# Designing a minibinder against a TonB C-terminal domain-containing protein

A glycine sits among the bulkier residues of this site, leaving an open patch on the surface of a β-sheet. The sheet belongs to a TonB C-terminal domain-containing protein from Mucilaginibacter agri, and a 67-residue minibinder lays its first helix across it. However believable they look, all structures and binding effects here are computed, not measured.

Target: MKTILTILFIAIATTTHAQQIYSTGTVQGVNHTYIVKTRDFPSNNPLVSIANTQNKTSGQRMKSNRLDYVDPVLLGVKINNTALNNIFKEEIEPSVLQRLAANPQNYVGLIINFKQDGSVLDVTFSTQQTSTITPRIFEKIEDRIKSEITATFNQDKIPGIGAPAYTTFNFITKSYIIYFYKLKQVQ

Starting binder: MSKLEELKNMKPFLLQIADRFDSGDEEFTIKIVLEDDDGEEEEYIIKVKSAEELEKILDELIEELKE

This is the structural model for those sequences.
């Protein structure tokens, strides 16, 4: 009897550990299709990127239209961080958020491309393959980011250009890390 | 998390970011802000030409933080 219980426990733990939700390919939201890509890492739970197939900047990079270098550090990208955190806090089911927050290492990475007017063009999510956040929830978060988040940029004119740095780029990219345990602590 | 733990934890995401900027011959800049449990922040501004070069620098930084 003791040996049988031990075997059952090992089998249950093995199957639970191996479960994954995201793999290379596509996943469906309610209104949009998302491309899932992996980067080769030796890892038990590698990161995947999740991006709307309709993203306008797919395959493009932030690039200056000037021949002389303009340092992206001069962009001074700012958003309402509380508003961004609240979108995640509100759209993720409380029980899911509580479980994700229990491990301080759990996060979602965001890569956001902004227009020069500060509006959001595209969002890319970076998450673990075994994330319990569904494509439907990522879609809701994306929709709210696009409607509720606006960036501002450093307005200082660059010597020799006579205009602020942000005016010289096709779009402005900024990355964010959302740690779930920090969302739980913000009231 | 300690700054060491945070850097190890975010390294895969930093490399995903670098893949988006990697042209093979144009330099790009990544700013990393590490925050420990006491709320103390440390900034690193890293200029590299590739994701491979960034990975090398991140691994060196991880080794330095162990000391």
């Amino acid at each position: 009897m003791k040996t049988i219980l031990t075997i059952l426990f090992i089998a249950i733990a093995t199957t639970t550990h191996a479960q994954q939700i995201y793999s290379t390919g596509t996943v469906q939201g309610v209104n949009h299709t998302y491309i899932v890509k992996t980067r080769d890492f030796p890892s038990n739970n590698p990161l995947v990127s999740i991006a709307n197939t309709q993203n306008k900047t797919s395959g493009q990079r932030m690039k200056s239209n000037r021949l002389d270098y303009v340092d992206p550090v001069l962009l001074g990208v700012k958003i309402n961080n509380t508003a961004l955190n609240n979108i995640f806090k509100e759209e993720i089911e409380p029980s899911v958020l509580q479980r994700l927050a229990a491990n301080p290492q759990n996060y979602v990475g965001l890569i956001i491309n902004f227009k020069q007017d500060g509006s959001v063009l595209d969002v890319t999510f970076s998450t673990q393959q075994t994330s319990t956040i569904t494509p439907r929830i990522f879609e809701k978060i994306e929709d709210r980011i696009k409607s509720e988040i606006t960036a501002t940029f450093n307005q200082d004119k660059i010597p020799g250009i006579g205009a602020p740095a942000y005016t010289t780029f096709n779009f402005i990219t900024k990355s964010y890390i959302i740690y779930f345990y920090k969302l739980k602590q913000v009231q | 998390m300690s700054k060491l733990e945070e850097l190890k934890n975010m390294k895969p995401f930093l490399l995903q970011i670098a893949d988006r900027f990697d042209s093979g011959d144009e330099e790009f800049t990544i700013k990393i802000v590490l925050e420990d449990d006491d709320g103390e922040e440390e900034e690193y501004i890293i200029k590299v030409k590739s994701a491979e070069e960034l990975e090398k620098i991140l691994d060196e930084l991880i080794e330095e933080l162990k000391e």

Each round edits the incumbent, the best binder so far, which is initially the starting design.

## The first helix and the sheet

Round 1. Would E6F, P12Y, F13R and I17N together disrupt binding?

Prediction: Yes, severely. No reliable complex emerges. In the incumbent, binder Phe13 lies over the target's Gly109 among Tyr107, Ile111 and Ile177, and binder Ile17 also touches Ile111. A charge and an amide probably suit this greasy surface poorly, though no edit is tested alone.

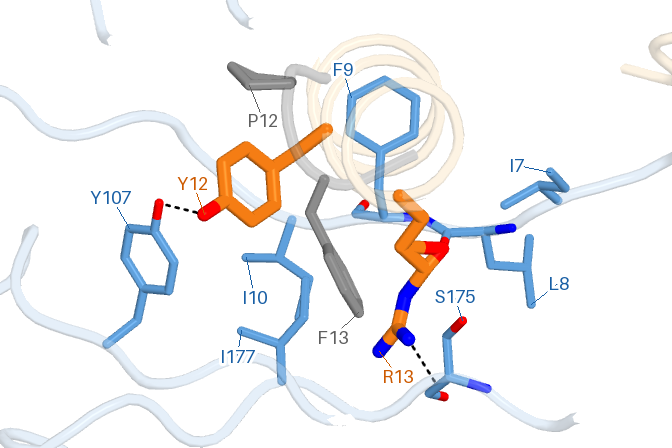
F13R and P12Y with target Ile7, Phe9, Tyr107 and Ile177; in the close-ups, old side chains are gray, new ones orange and target residues blue. Only one of the repeated predictions is pictured each time, with dashes for its possible hydrogen bonds; only those that persist from model to model count as bonds in the text.

Round 2. Up, down or flat: binding after M10A, P12S, F13W and I17Q?

Prediction: Down. Binder Trp13 still covers the glycine patch and hydrogen-bonds to target Ser126, but loses Tyr107. Ala10 hardly reaches target Ile177, Ser12 trades target Phe41 and Leu47 for Pro42, and Gln17 loses target Ser175. Thinner nonpolar packing may outweigh the new bond.

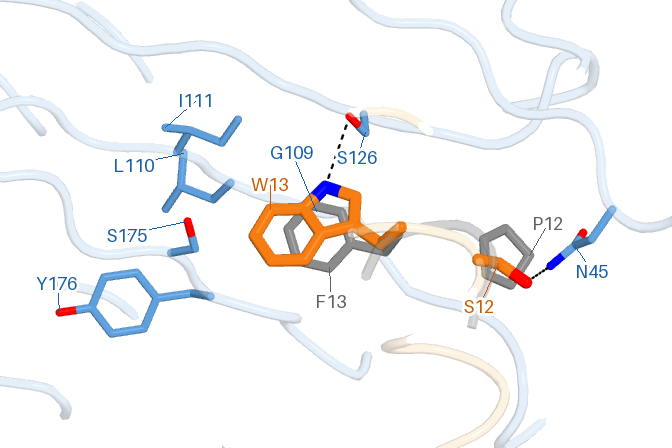
F13W and P12S with target Gly109, Ile111 and Ser126.

Round 3. Claim: the E6A, Q16N, S23N, E35K variant and the incumbent bind about equally. True or false?

Prediction: False; the variant binds worse. The shorter binder Asn16 leaves target Leu47 and Ser126 and bonds to Arg39 instead. On the binder's first strand, E35K reverses a charge and removes the salt bridge to target Lys182. Either loss could matter.

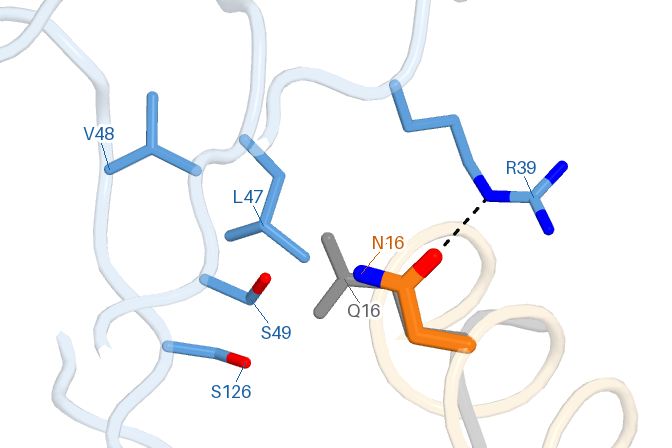
Q16N with target Arg39, Leu47 and Ser126.

Round 4. Would the Q16E, S23E variant bind less well than the incumbent?

Prediction: No, about as well, so the incumbent stays. Binder Glu16 has glutamine's length and keeps the hydrogen bond to target Ser126, while its packing shifts from Leu47 to Arg39 and Ile111. Position 23, in a binder loop, only grazes target Arg61 before and after.

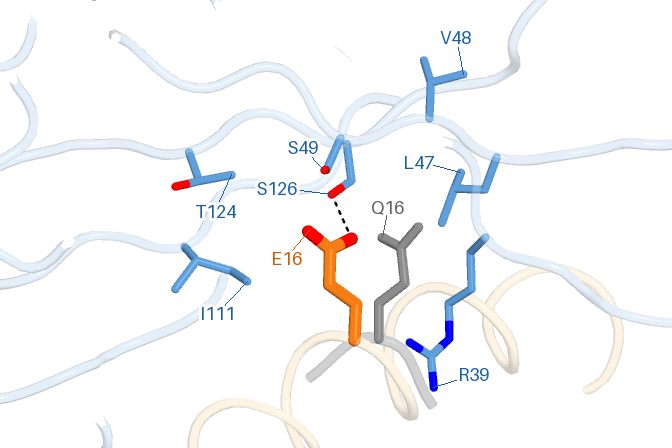
Q16E with target Arg39, Ile111 and Ser126.

## The helix and its flanking contacts

Round 5. Do F13R, L15K, D19A and R20K reduce binding?

Prediction: Yes, drastically, leaving no dependable pose. Arginine again replaces the binder's central ring. The edits also remove the acid that pairs with target Arg39 and put a positive charge at binder position 15, beside that same arginine.

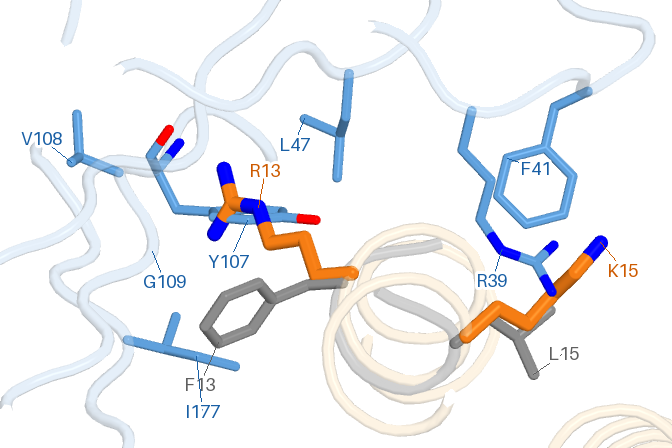
F13R and L15K, overlaid on the incumbent's pose, with target Arg39, Tyr107 and Gly109.

Round 6. Would M1F, D19W, R20K and E26Q disrupt binding?

Prediction: Yes, severely. The binder finds no convincing placement despite keeping Phe13. Tryptophan cannot replace Asp19's salt bridge to target Arg39, and lysine may miss Arg20's hydrogen bond to target Thr124. Phe1 also replaces a flexible methionine lying against target Gln105 and Tyr179, so the cause stays open.

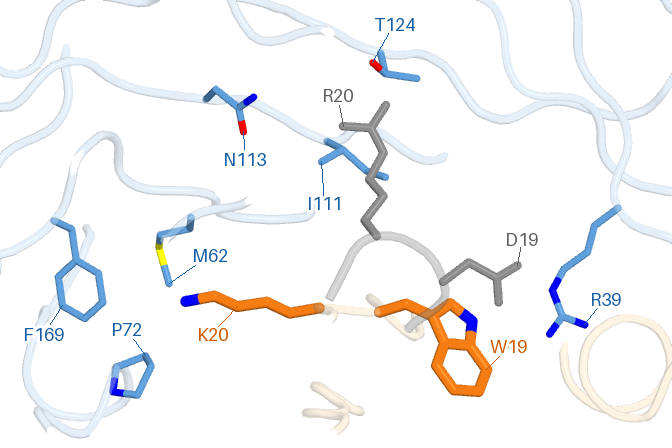
R20K and D19W, overlaid on the incumbent's pose, with target Arg39, Ile111 and Thr124.

Round 7. Up, down or flat: binding after N9D, P12E, L15I and S23T?

Prediction: Far down. Binder Asp9 loses asparagine's hydrogen bond to the backbone of target Gln105, as expected of a side chain with no donor, although it still bonds to that residue. Glu12 gains hydrogen bonds to target Ser43 and Leu47 but leaves Phe41, while Ile15 moves from target Arg39 to Phe41. Placing acids against an uncharged surface may cost more than the new bonds return.

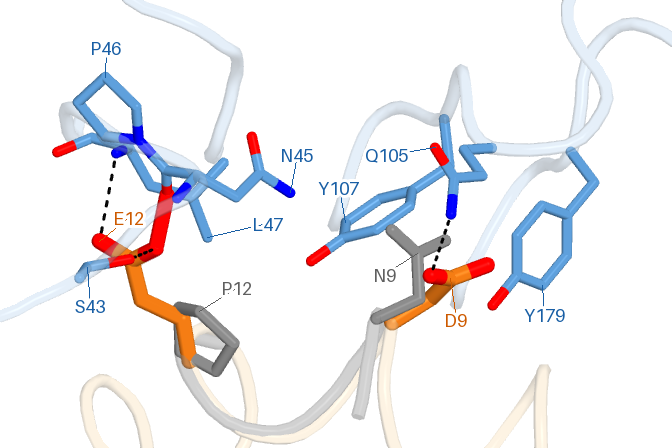
N9D and P12E with target Ser43, Leu47 and Gln105.

Round 8. Claim: the N9D, Q16R, S23N, K47M variant and the incumbent bind about equally. True or false?

Prediction: False; the variant binds far worse, with no trustworthy pose. Besides repeating N9D, it brings binder Arg16 near target Arg39, where the charges could repel. It also removes the second-strand lysine that forms a salt bridge with target Asp71.

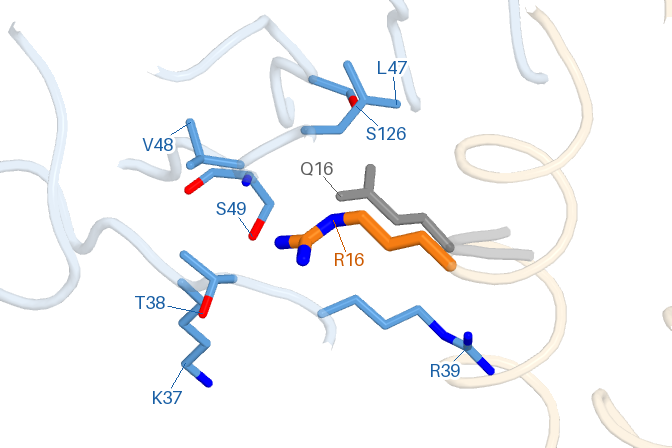
Q16R, overlaid on the incumbent's pose, with target Arg39, Leu47 and Ser126.

Round 9. Would the L15G, E26D variant bind less well than the incumbent?

Prediction: Yes, much less well, and the docking becomes uncertain. Binder Leu15 rests against target Arg39, whereas Glu26 merely brushes target Lys63. Glycine removes that packing and tends to loosen helices, making it the likelier cause, though unproven.

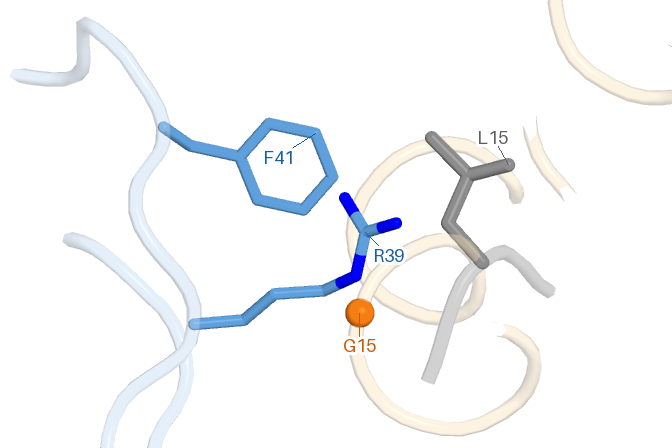
L15G, overlaid on the incumbent's pose, with target Arg39 and Phe41.

Round 10. Do E6W, F13Y, R20K and E27L reduce binding?

Prediction: Yes, greatly. Binder Trp6 gains packing and a hydrogen bond with target Tyr179. Tyr13 bonds to the backbone of target Leu110 and Tyr176 but loses Ile111 and Ser175, and Lys20 gives up target Thr124 while gaining a backbone bond with Arg61. This mixed exchange does not readily explain so large a fall.

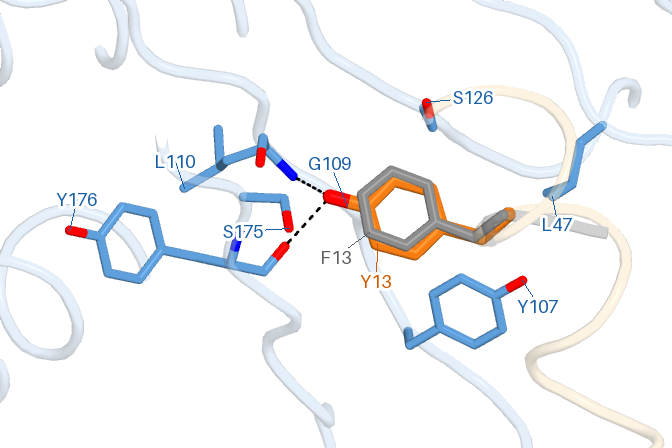
F13Y with target Gly109, Leu110 and Tyr176.

## The edges of the site

Round 11. Would N9E, R20E, S23E and K66E disrupt binding?

Prediction: Yes, it weakens. Like aspartate, binder Glu9 loses the bond to the backbone of target Gln105. Glu20 barely reaches target Ile111 and Thr124, both of which arginine engages. Positions 23 and 66 contribute little contact, so the helix edits are the more probable causes.

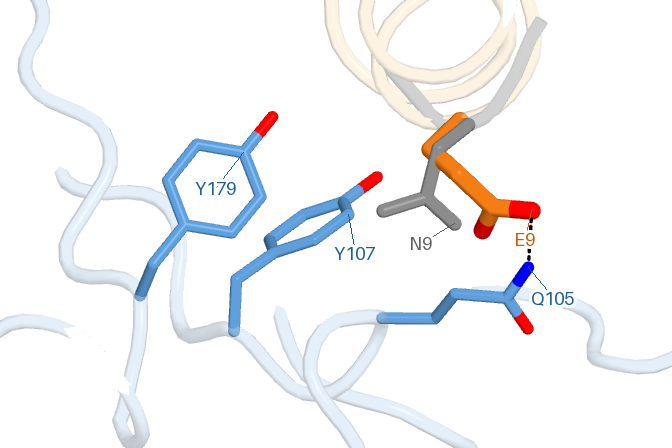
N9E with target Gln105, Tyr107 and Tyr179.

Round 12. Up, down or flat: binding after E6M, M10Q, S23E and E27P?

Prediction: Up, and this variant becomes the incumbent. Binder Met6 packs against target Tyr179, which glutamate scarcely touches. Gln10 preserves the contact with target Ile177 and adds a hydrogen bond to Tyr179. In the binder's loop, Glu23 makes no lasting contact, but Glu26 and Pro27 gain backbone hydrogen bonds with target Arg61. Both regions may contribute.

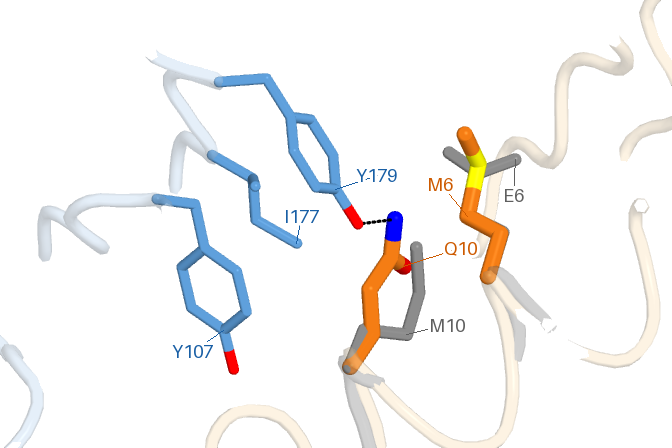
M10Q and E6M with target Tyr107, Ile177 and Tyr179.

Round 13. Claim: the S2T, P12I variant and the incumbent bind about equally. True or false?

Prediction: False; the variant binds better and takes over as incumbent. Binder Ile12 keeps proline's contacts with target Phe41 and Leu47 and extends to Arg39, Pro42 and Pro46. It plausibly fills this largely nonpolar corner better, and it restores a backbone NH to the helix. Thr2 has no steady contact, which points to P12I without isolating it.

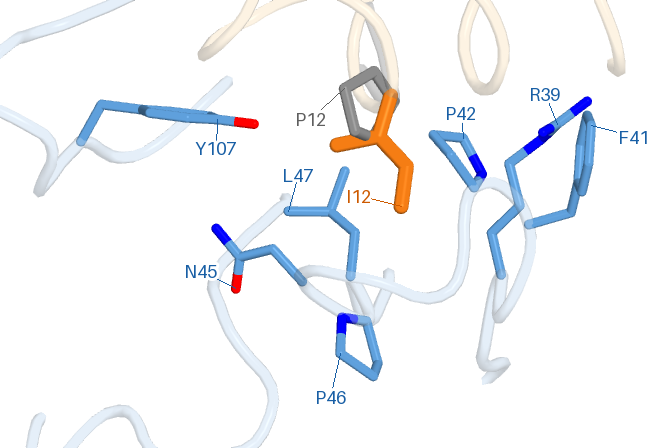
P12I with target Arg39, Phe41, Pro42, Pro46 and Leu47.

Round 14. Would the L15I, T29S variant bind less well than the incumbent?

Prediction: Yes, less well. On the binder's first strand, Ser29 retains threonine's hydrogen bond to target Asp71 and its contact with Val73. Ile15 again abandons target Arg39 for Phe41, and binder Ile12 and Ile17 lose Arg39 and Ile111, respectively. Branching near the backbone may unsettle how the helix sits.

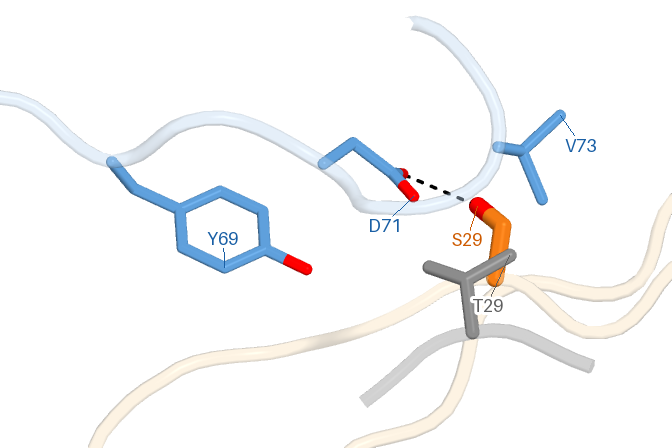
T29S with target Tyr69, Asp71 and Val73.

Round 15. Do R20A, D25G, P27A and D36S reduce binding?

Prediction: Yes, sharply. Binder Ala20 is too short for arginine's contacts with target Ile111 and Thr124, and Ala27 loses the backbone bond with target Arg61. Packing on target Tyr179 and Arg39 also thins. A new salt bridge from binder Glu26 to Arg61 apparently cannot compensate.

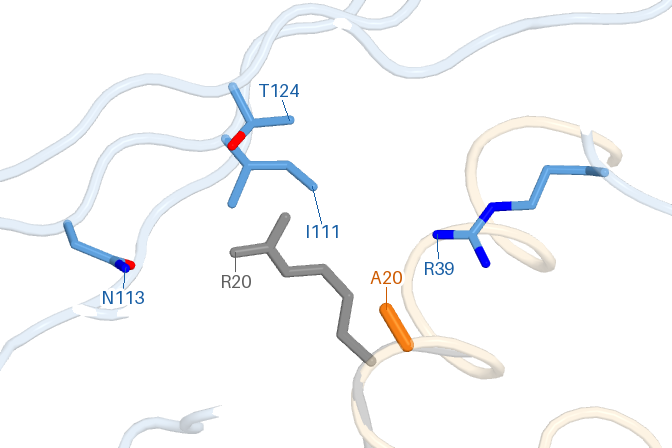
R20A with target Arg39, Ile111 and Thr124.

Round 16. Would M1F and F13T disrupt binding?

Prediction: Yes, severely, and no credible pose remains. Threonine is probably too small to span the target from Tyr107 to Ile111 as binder Phe13 does. Met1, which lies against target Pro104, Gln105 and Tyr179, changes too, so the loss cannot be assigned to either alone.

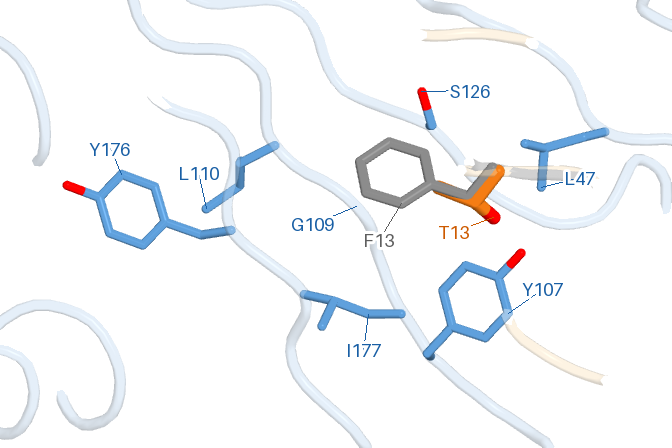
F13T, overlaid on the incumbent's pose, with target Tyr107, Gly109 and Ile177.

## The whole interface

The best design comes from round 13 and carries S2T, E6M, M10Q, P12I, S23E and E27P. It has a confidently modelled interface and is predicted to bind better than the start.

Final binder: MTKLEMLKNQKIFLLQIADRFDEGDEPFTIKIVLEDDDGEEEEYIIKVKSAEELEKILDELIEELKE

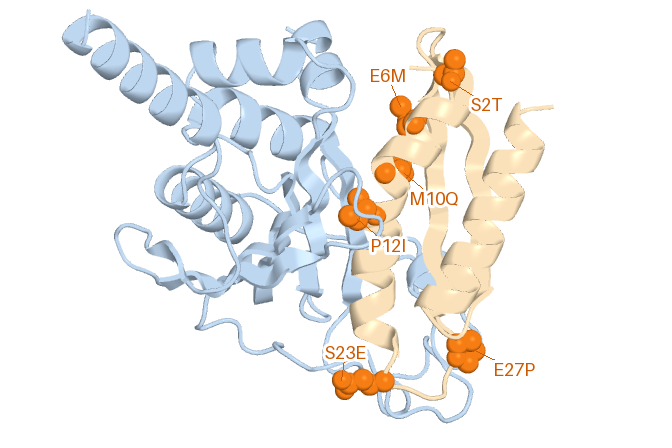
The final complex, with the target pale blue, the binder pale orange and side chains that differ from the start as orange spheres.

The predictions favor a helix with a nonpolar center: binder Phe13 over target Gly109, Ile17 against target Ile111, and Ile12 beside target Phe41 and Leu47. Toward the binder's N-terminus, they favor Met1, Met6 and Gln10 around target Tyr179, with Asn9 bonding to the backbone of target Gln105.

Further along, the preferred binder residues are Leu15 and Asp19 against target Arg39, glutamine or glutamate at 16 reaching target Ser126, and Arg20 reaching target Thr124. Beyond the helix, binder Pro27, Thr29 and Glu35 meet target Arg61, Asp71 and Lys182, respectively.

Because edits come in groups, the cautions are inferences. The predictions argue against replacing binder Phe13 or Arg20, even with similar residues, against acids at 9 or 12, against glycine or isoleucine at 15, and against added positive charge near target Arg39.